Designing a minibinder for a Streptomyces NO VEIN domain protein

One leucine stands out on this target. It sits on a strand, and in the starting model side chains from the binder's own strand and two of its helices converge on it. The target is a NO VEIN domain-containing protein from an unclassified Streptomyces, possibly just one domain of it, and the binder has 73 residues.

Target sequence: MERQYGVPREESWKSGLRQHVLADGSGDDSLGYDFLIHDGDRTLLYEVKASTGDRGEFELGESEVERASHLRPDETYTIVYVTHVLDNTHRRITPLPNPFSAPGLAGYRLVGTAMRLRFELPPG

Starting binder: QKFQIKLKSKKLKKLFLKHMREAVLNQFGEEALEEVKHLLDPDNEELPTPEQQKIIDEADDEGQRAYIEDIQQ

Structure prediction before any mutation:
């Protein structure tokens, strides 16, 4: 009786994303996130970053940096990364970790200069 | 294969790049910093040479850490 029933809890952020899209994506830019979901005592914050391609990058502004770097103990912050946003066939939506969490620090690099991609070492 | 986060505002870029410059100074000294400091500027459009890129790459972890510690305080 205590097993999950085929509707995983992680699907709730997809419902939040849909509601965000239906509201024309508008919101208070000072919040540092696009939408939230309450899950019991937890507050799940989501920031949507959409791209027409898949370049493995997105921007953070001042409010997003402030919010994501100063969470309360009951809060999480997740990047909802959307690639190929204008192409229904290839569009992908991927939840990514908070850039300022331990997994995020391992998986992201901050870039402060305007023009140059750093080339990664080739795979093995 | 790391995701890159572009800091959107010049204010954020300036703070991050200040930490990057300090990291270069700490690891490699003033002569090395003089070689690369113009590349660590929000308005820079110049490509680094391979030698300049190496200096920046080796300072990157310290600069990232220092910036993150700063903003989380």
């Amino acid at each position: 009786m205590e097993r999950q029933y085929g509707v995983p809890r992680e699907e709730s952020w997809k419902s939040g994303l849909r509601q965000h899209v239906l509201a024309d994506g508008s919101g208070d830019d000072s919040l540092g996130y696009d939408f939230l979901i309450h899950d019991g005592d937890r507050t799940l914050l989501y920031e949507v970053k959409a791209s027409t391609g898949d370049r493995g990058e997105f921007e953070l502004g001042e409010s997003e940096v402030e919010r994501a770097s100063h969470l309360r103990p009951d809060e999480t912050y997740t990047i909802v990364y959307v690639t190929h946003v204008l192409d229904n066939t290839h569009r992908r939506i991927t939840p990514l970790p908070n850039p300022f969490s331990a997994p995020g620090l391992a998986g992201y690099r901050l870039v402060g200069t305007a023009m140059r991609l750093r080339f990664e070492l080739p795979p093995g | 294969q790391k995701f890159q986060i572009k800091l959107k505002s010049k204010k954020l870029k300036k703070l991050f790049l200040k930490h990057m410059r300090e990291a270069v100074l700490n690891q490699f000294g003033e002569e090395a910093l003089e070689e690369v400091k113009h590349l660590l500027d929000p308005d820079n459009e110049e490509l680094p040479t391979p030698e300049q890129q190496k200096i920046i790459d080796e300072a990157d972890d310290e600069g990232q850490r220092a910036y993150i510690e700063d903003i989380q305080q």

Every structure and binding verdict here comes from computation, with no experiment behind it.

That leucine is the target's Leu110. The binder's strand runs between two target strands, pairing its backbone with Gly56, Phe58 and Leu60 on one side and Arg109 and Val111 on the other, while the binder's first and third helices rest alongside. Each round makes one or more mutations in the template, meaning the best design so far, and is judged against it.

Does the binder bind worse after Leu17Ile? Prediction: yes, far worse. Leu17, in the binder's first helix, lies against the target's Gly112 and Thr113, and the variant has no reliable bound model. Isoleucine is just as greasy, but it branches right beside the backbone, which may suit this helical position poorly.

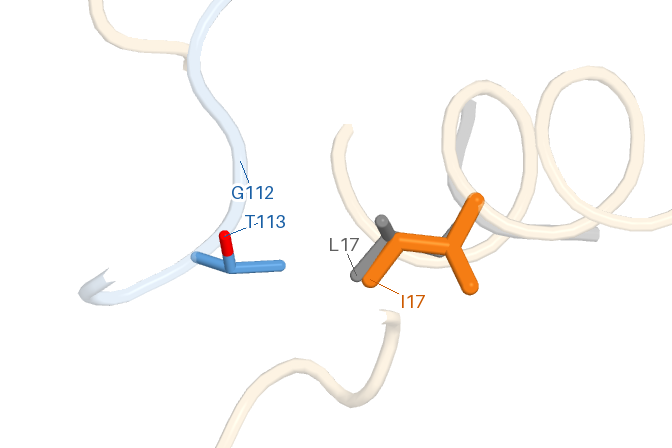
Leu17Ile beside target Gly112 and Thr113, with the old side chain gray, the new one orange and the target's residues blue. These views use one predicted model apiece and draw its polar contacts as dashes; a bond that most other predictions lack is treated as absent in the text.

Should Leu17Lys go forward into affinity maturation? Prediction: no, it seems to undermine binding badly. Again the complex cannot be modelled with confidence. The neighboring target residues, Gly112 and Thr113, offer no counter-charge, so a long, charged side chain may be hard to accommodate here.

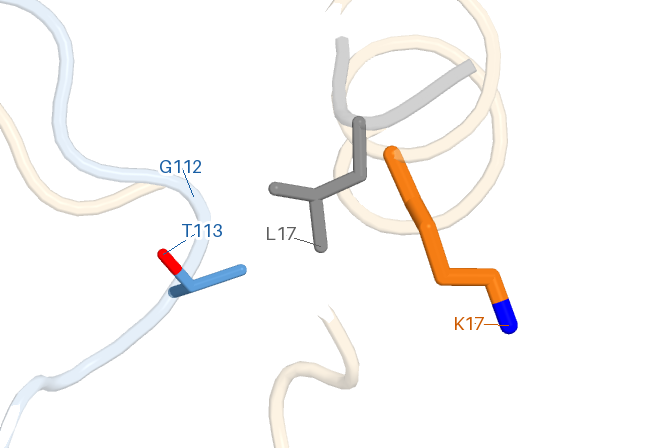
Leu17Lys with target Gly112 and Thr113.

Tighter or looser after Leu7Val and Gln64Val together? Prediction: much looser. The binder's Leu7 pairs its strand backbone with target Val111, while Gln64, in the third helix, rests on target Leu110 and hydrogen-bonds to its backbone. Valine's side chain cannot make that hydrogen bond, but with two mutations and no dependable pose, neither can be singled out.

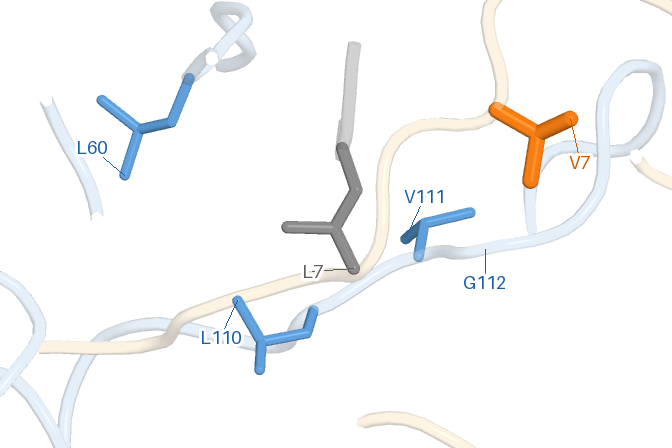
Leu7Val, laid onto the template's pose, near target Leu60, Leu110, Val111 and Gly112.

Is the Lys8Leu variant stronger or weaker? Prediction: much weaker. Lys8, in the loop after the binder's strand, lies against target Glu59 and Gly61 and makes a backbone hydrogen bond with Leu60. The variant finds no convincing placement. This stretch of the target is acidic, so it plausibly prefers a flexible, positive neighbor to a hydrophobic one.

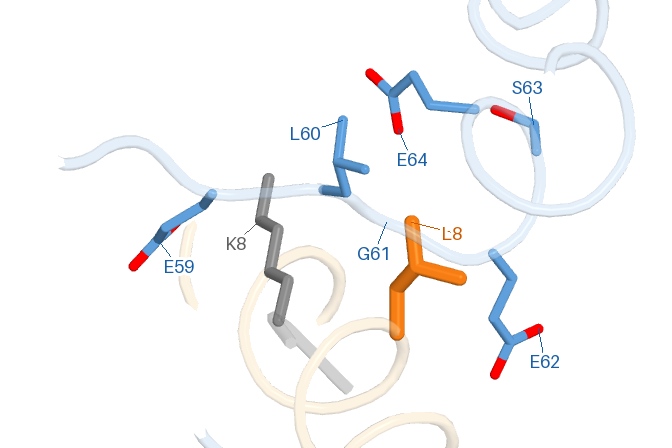
Lys8Leu, laid onto the template's pose, beside the target stretch from Glu59 to Glu64.

Does Leu12Tyr leave the target held more firmly? Prediction: no, less firmly. Leu12, in the binder's first helix, fits against target Gly61, Glu62 and Val65. Tyrosine keeps the latter two, gives up Gly61 and hydrogen-bonds to Glu66, which also gains a salt bridge from binder Lys11. But binder Lys8 leaves Gly61, and Ser9 loses its hydrogen bond to target Glu62. The ring may unseat the neighboring loop at a cost the new bonds do not repay.

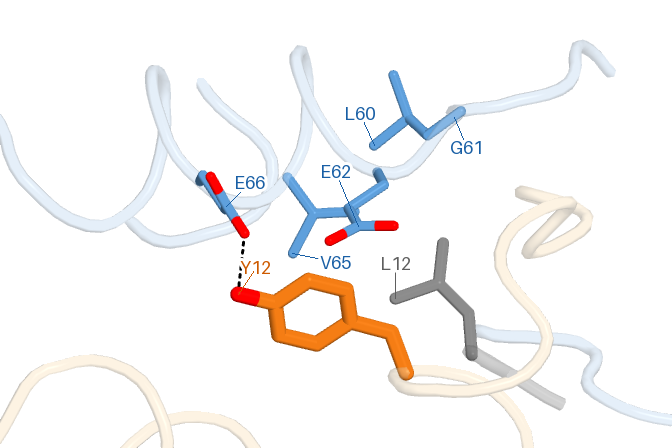
Leu12Tyr among target Gly61, Glu62, Val65 and Glu66.

Is binding worse with both Phe3Ala and Phe16Tyr? Prediction: yes, by a wide margin, with no trustworthy model of the complex. On the binder's strand, Phe3 nestles among target Gly56, Tyr81, Leu96 and Tyr108. In the first helix, Phe16 covers target Leu110, Val111 and Gly112. Alanine would leave a hydrophobic pocket empty and tyrosine would bring a hydroxyl to a largely nonpolar patch, so either could be responsible.

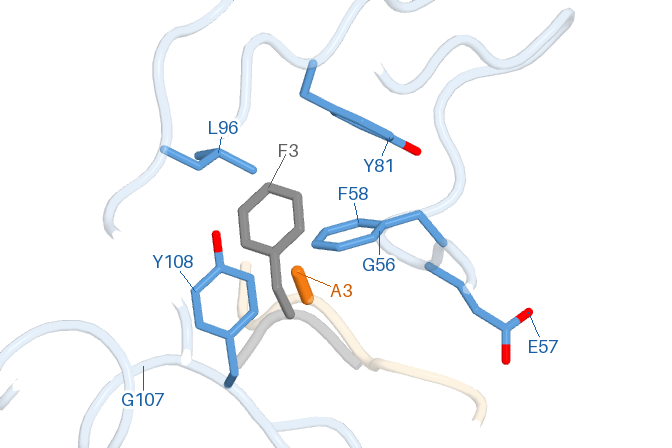
Phe3Ala with target Gly56, Tyr81, Leu96 and Tyr108.

Are Lys13Arg and Pro48Lys worth carrying forward? Prediction: no, the pair seems to weaken binding. Lys13, in the binder's first helix, touches target Gly112, whereas Pro48 sits in a loop with no lasting target contact. The variant's pose is uncertain. Arginine's broader tip might fit poorly, or losing proline might loosen the loop, and this round cannot separate the two.

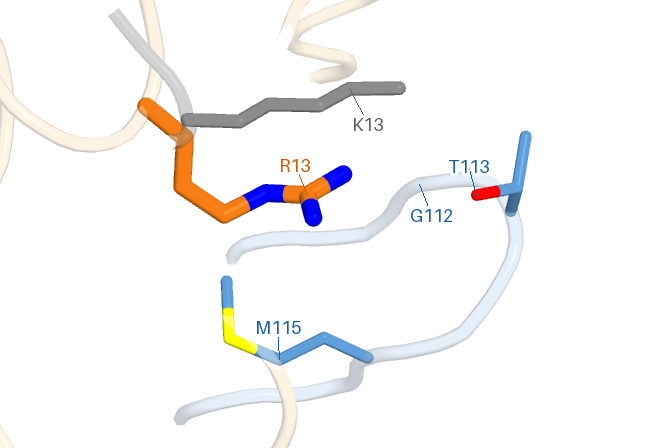
Lys13Arg near target Gly112, Thr113 and Met115.

Does Leu47Gly tighten or loosen binding? Prediction: it loosens it greatly. Leu47 is a binder loop residue without a steady hold on the target, so lost contacts do not explain why the variant fails to dock convincingly. Glycine removes the side chain and frees the backbone, which may leave the loop too floppy.

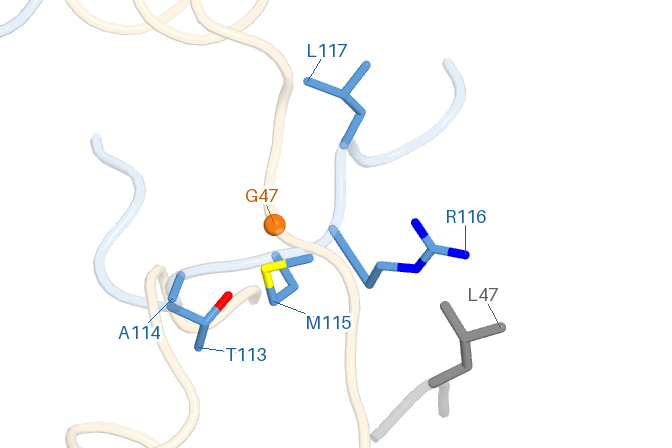
Leu47Gly, laid onto the template's pose, near the target stretch from Thr113 to Leu117.

Stronger or weaker with Asn26Asp? Prediction: stronger. This position in the binder's first helix makes no regular contact with the target before or after. Elsewhere, binder Gln4 picks up target Leu117, and binder Asn44 forms a backbone hydrogen bond with Ala114. Any benefit of the new charge is presumably indirect, and the contacts do not show how it arises. Asn26Asp joins the template.

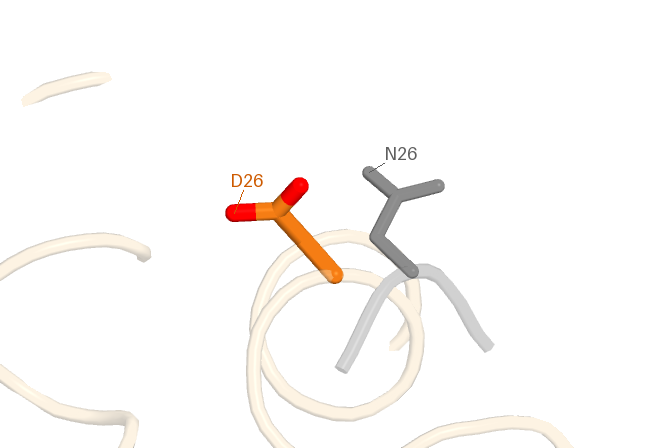
Asn26Asp, with no target residue close enough to be drawn.

Is the target gripped more firmly after Leu7His and Leu12Phe? Prediction: no, far less firmly, and no credible pose emerges. The binder's Leu7 pairs with target Val111, and its Leu12 sits against Gly61, Glu62 and Val65. A ring at position 12 may crowd that spot, as suspected for tyrosine, but a polar histidine in the strand could be just as much to blame.

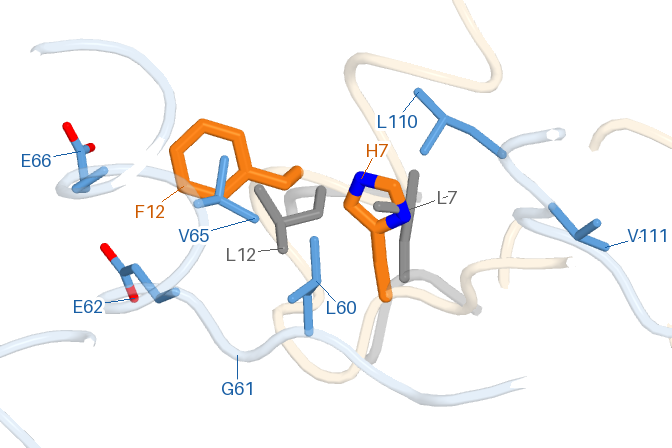
Leu7His and Leu12Phe near target Leu60, Gly61, Glu62, Val65 and Val111.

Do Phe3Tyr and Glu62Ile make this a worse binder? Prediction: no, it binds better. Tyr3 keeps the phenylalanine's contacts with target Gly56, Tyr81, Leu96 and Tyr108, along with its backbone bonds to Gly107 and Arg109. The binder's position 62, in the third helix, stays off the interface. Binder Gln4 shifts from target Leu117 to Arg116, and Gln53 gains a hydrogen bond to the backbone of Arg118. The pocket appears to accept either ring, but the gain belongs to the pair, and both mutations enter the template.

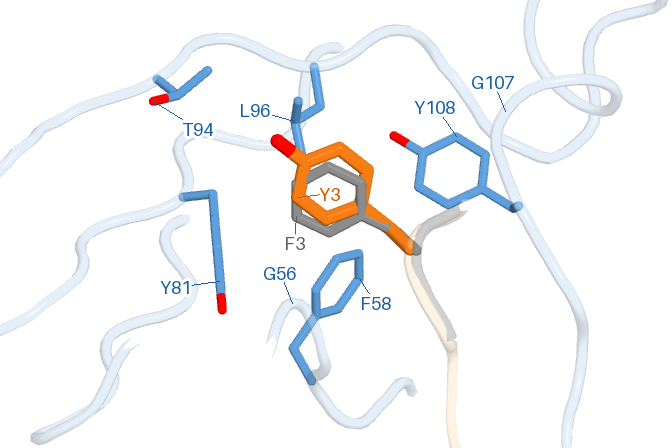
Phe3Tyr among target Gly56, Tyr81, Leu96 and Tyr108.

Should Lys6Arg be kept for affinity maturation? Prediction: yes, it seems to boost binding. Like lysine, arginine at this binder strand position pairs with the backbone of target Phe58 and Leu60 and lies against Glu59. It also hydrogen-bonds to the backbone of Thr113, probably thanks to its longer reach. That link may outweigh both the nearby positive charge of target Arg116 and the contacts that lapse: binder Gln4 with Arg116, Phe16 with Val111, and Gln53 with Arg118. The template takes on Arg6.

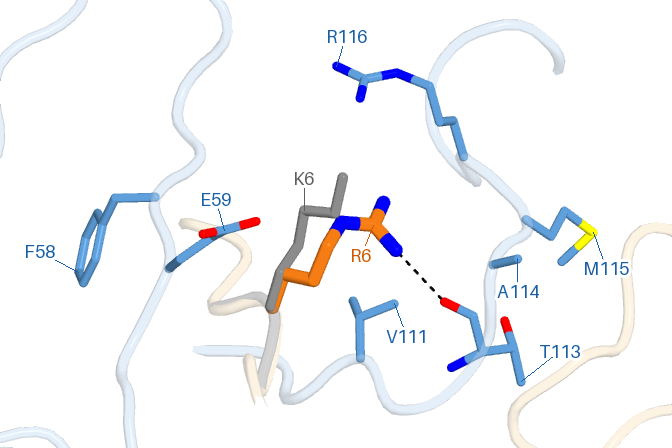
Lys6Arg with target Phe58, Glu59, Thr113 and Arg116.

Tighter or looser after Gln4Glu? Prediction: far looser. Gln4, on the binder's strand, makes backbone bonds with target Gly56 and Phe58 and touches Glu57 and Val111. Glutamate keeps the backbone pairing and the Val111 contact, and even gains a salt bridge to Arg116, but it puts a negative charge next to Glu57. That repulsion, in the middle of the paired strands, probably costs more than the bridge returns.

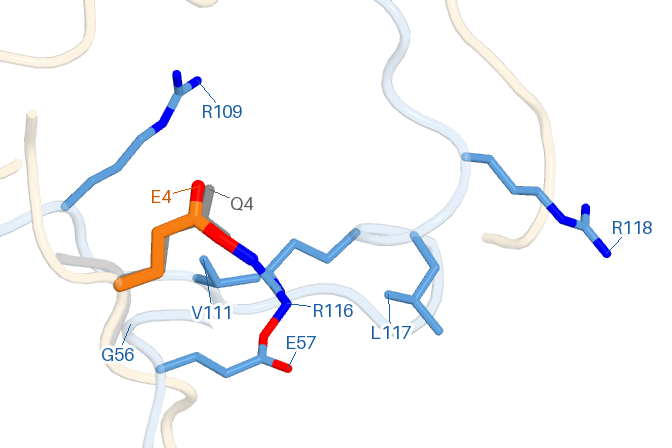
Gln4Glu with target Glu57, Val111 and Arg116.

Which word fits Leu17Ala, stronger or weaker? Prediction: neither, it is about equal. Alanine gives up the leucine's contacts with target Gly112 and Thr113. Elsewhere, binder Lys11 touches target Glu62, and Gln72 loses a hydrogen bond to the backbone of Ser69. The leucine's packing thus looks dispensable, suggesting that isoleucine and lysine suffer for what they introduce. The template keeps Leu17.

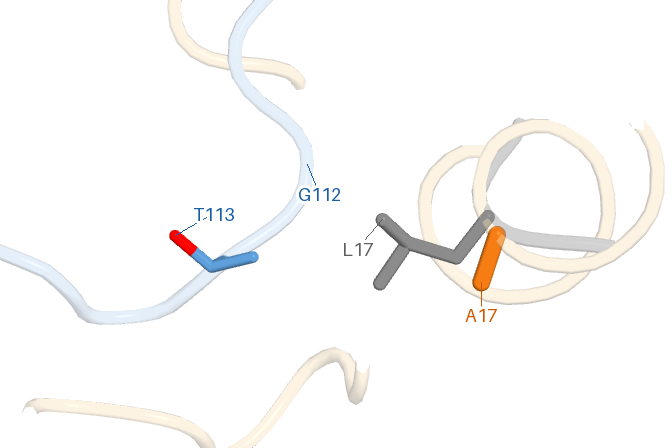
Leu17Ala beside target Gly112 and Thr113.

Do Lys8Phe and Asp43Glu give a firmer hold on the target? Prediction: no, a much weaker one, with no reliable pose. In the template, binder Lys8 bonds to the backbone of target Leu60 and touches Gly61, while Asp43, in another binder loop, only grazes Ala114. The result echoes Lys8Leu in putting a hydrophobic group by an acidic stretch, although Asp43Glu may contribute.

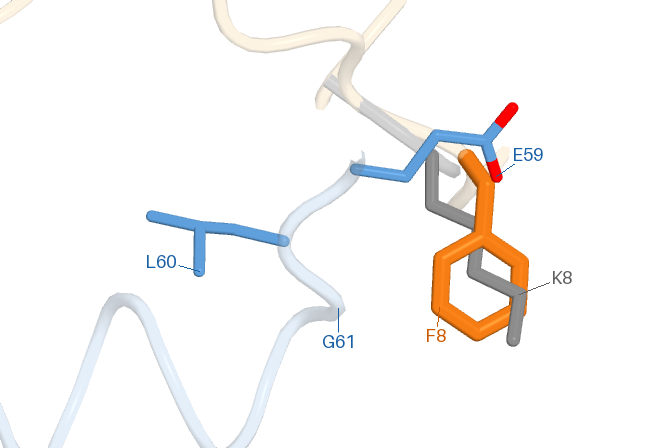
Lys8Phe beside target Glu59, Leu60 and Gly61.

Does binding suffer with Lys13Leu? Prediction: yes, severely. The binder's Lys13 touches only target Gly112, yet the leucine variant cannot be placed with confidence. So modest a contact does not explain the loss. With the earlier arginine pair in mind, lysine's slim shape may matter along with its charge.

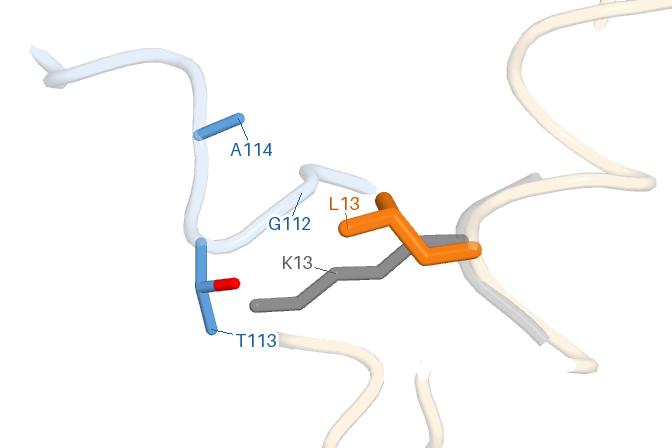
Lys13Leu near target Gly112, Thr113 and Ala114.

Does Gln64Phe deserve a place in the template? Prediction: no, it seems to damage binding heavily. The binder's Gln64 lies against target Leu105 and Leu110 and hydrogen-bonds to the latter's backbone. The variant yields no dependable complex. Despite the greasy surroundings, that backbone group probably needs a polar partner, which neither phenylalanine nor the earlier valine supplies.

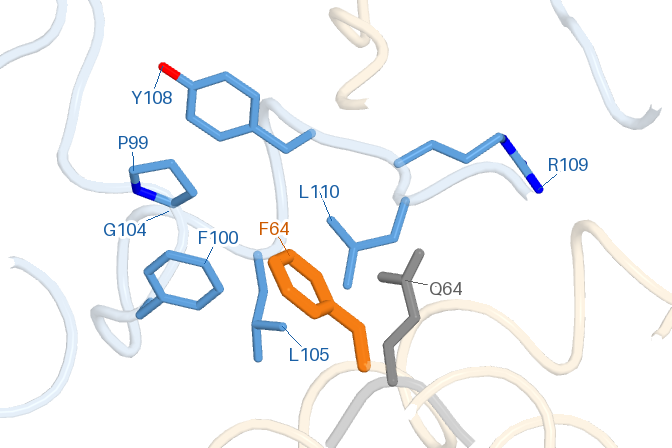
Gln64Phe near target Leu105, Tyr108 and Leu110.

Tighter or looser with Gln1Glu and Leu47Lys? Prediction: neither, really. The binder's first residue stays clear of the target in both forms. Its loop residue Leu47 now touches target Met115, and lysine does the same, while binder Asp60 loses its packing against Arg109. Set beside the glycine result, this suggests that position 47 benefits from a substantial side chain that need not be leucine. The template is unchanged.

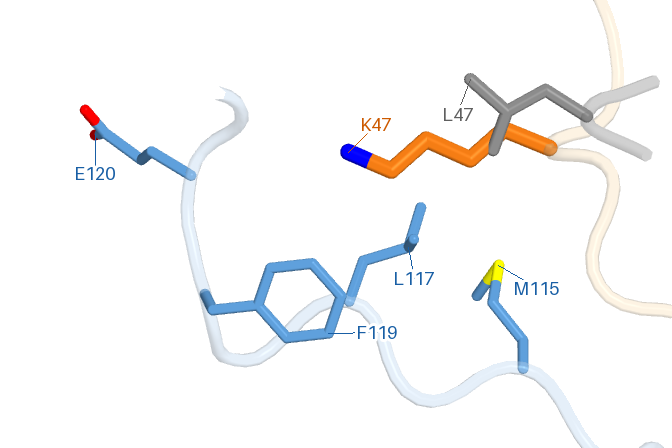
Leu47Lys near target Met115, Leu117 and Phe119.

Stronger or weaker after Asp60Asn and Ile68Leu? Prediction: stronger. Both lie in the binder's third helix. Asn60 gives up the aspartate's salt bridge and only brushes target Arg109, while Leu68 keeps the isoleucine's contacts with Phe100 and Leu105 and adds Ser101. Binder Gln64 gains a hydrogen bond to the backbone of Tyr108, though Pro48 leaves Met115 and Gln72 loses its bond to Ser69. The helix may seat better, but neither mutation can claim the credit alone. Both are kept.

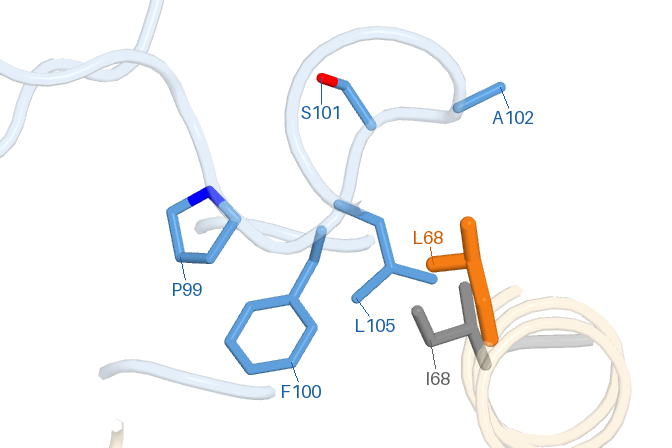
Ile68Leu with target Phe100, Ser101 and Leu105.

The best design overall carries Phe3Tyr, Lys6Arg, Asn26Asp, Asp60Asn, Glu62Ile and Ile68Leu. Its interface is modelled with confidence, and it is predicted to bind far better than the starting binder.

Final binder: QKYQIRLKSKKLKKLFLKHMREAVLDQFGEEALEEVKHLLDPDNEELPTPEQQKIIDEANDIGQRAYLEDIQQ

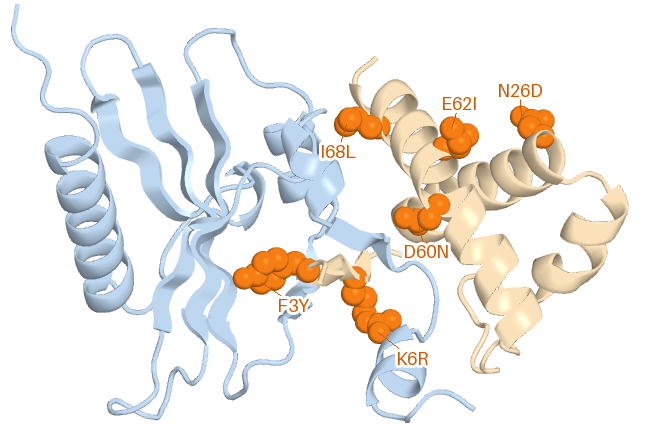
The final complex, with the target pale blue, the binder pale orange and the side chains that differ from the start as orange spheres.

What does this target want? The predictions favor a binder strand, at positions 3 to 7, that pairs with the target on both sides. Along it they favor an aromatic ring at 3 for the pocket by target Tyr81, Leu96 and Tyr108, neutral glutamine at 4 beside Glu57, and arginine at 6 to reach Thr113. Binder Ile5, never varied, supplies hydrophobic contact with target Phe58, Leu60 and Leu110, and Leu7 appears in every design that fares well.

Around the strand, the models favor binder lysines at 8 and 13 and leucine at 12, with leucine or alanine at 17. Binder Phe16 and Tyr67 cover target Leu110 while Gln64 bonds to its backbone, and Leu68 and Ile71 rest on target Phe100. The salt bridge from binder position 60 looks expendable, and in the final model Asp57 partners target Arg109 instead.

The predictions argue against a negative charge at binder position 4, hydrophobic replacements at 8, 13 or 64, a ring at 12, isoleucine or lysine at 17, and glycine at 47. On this surface, they favor small adjustments that preserve the strand pairing and the hydrogen bonds to the target's backbone.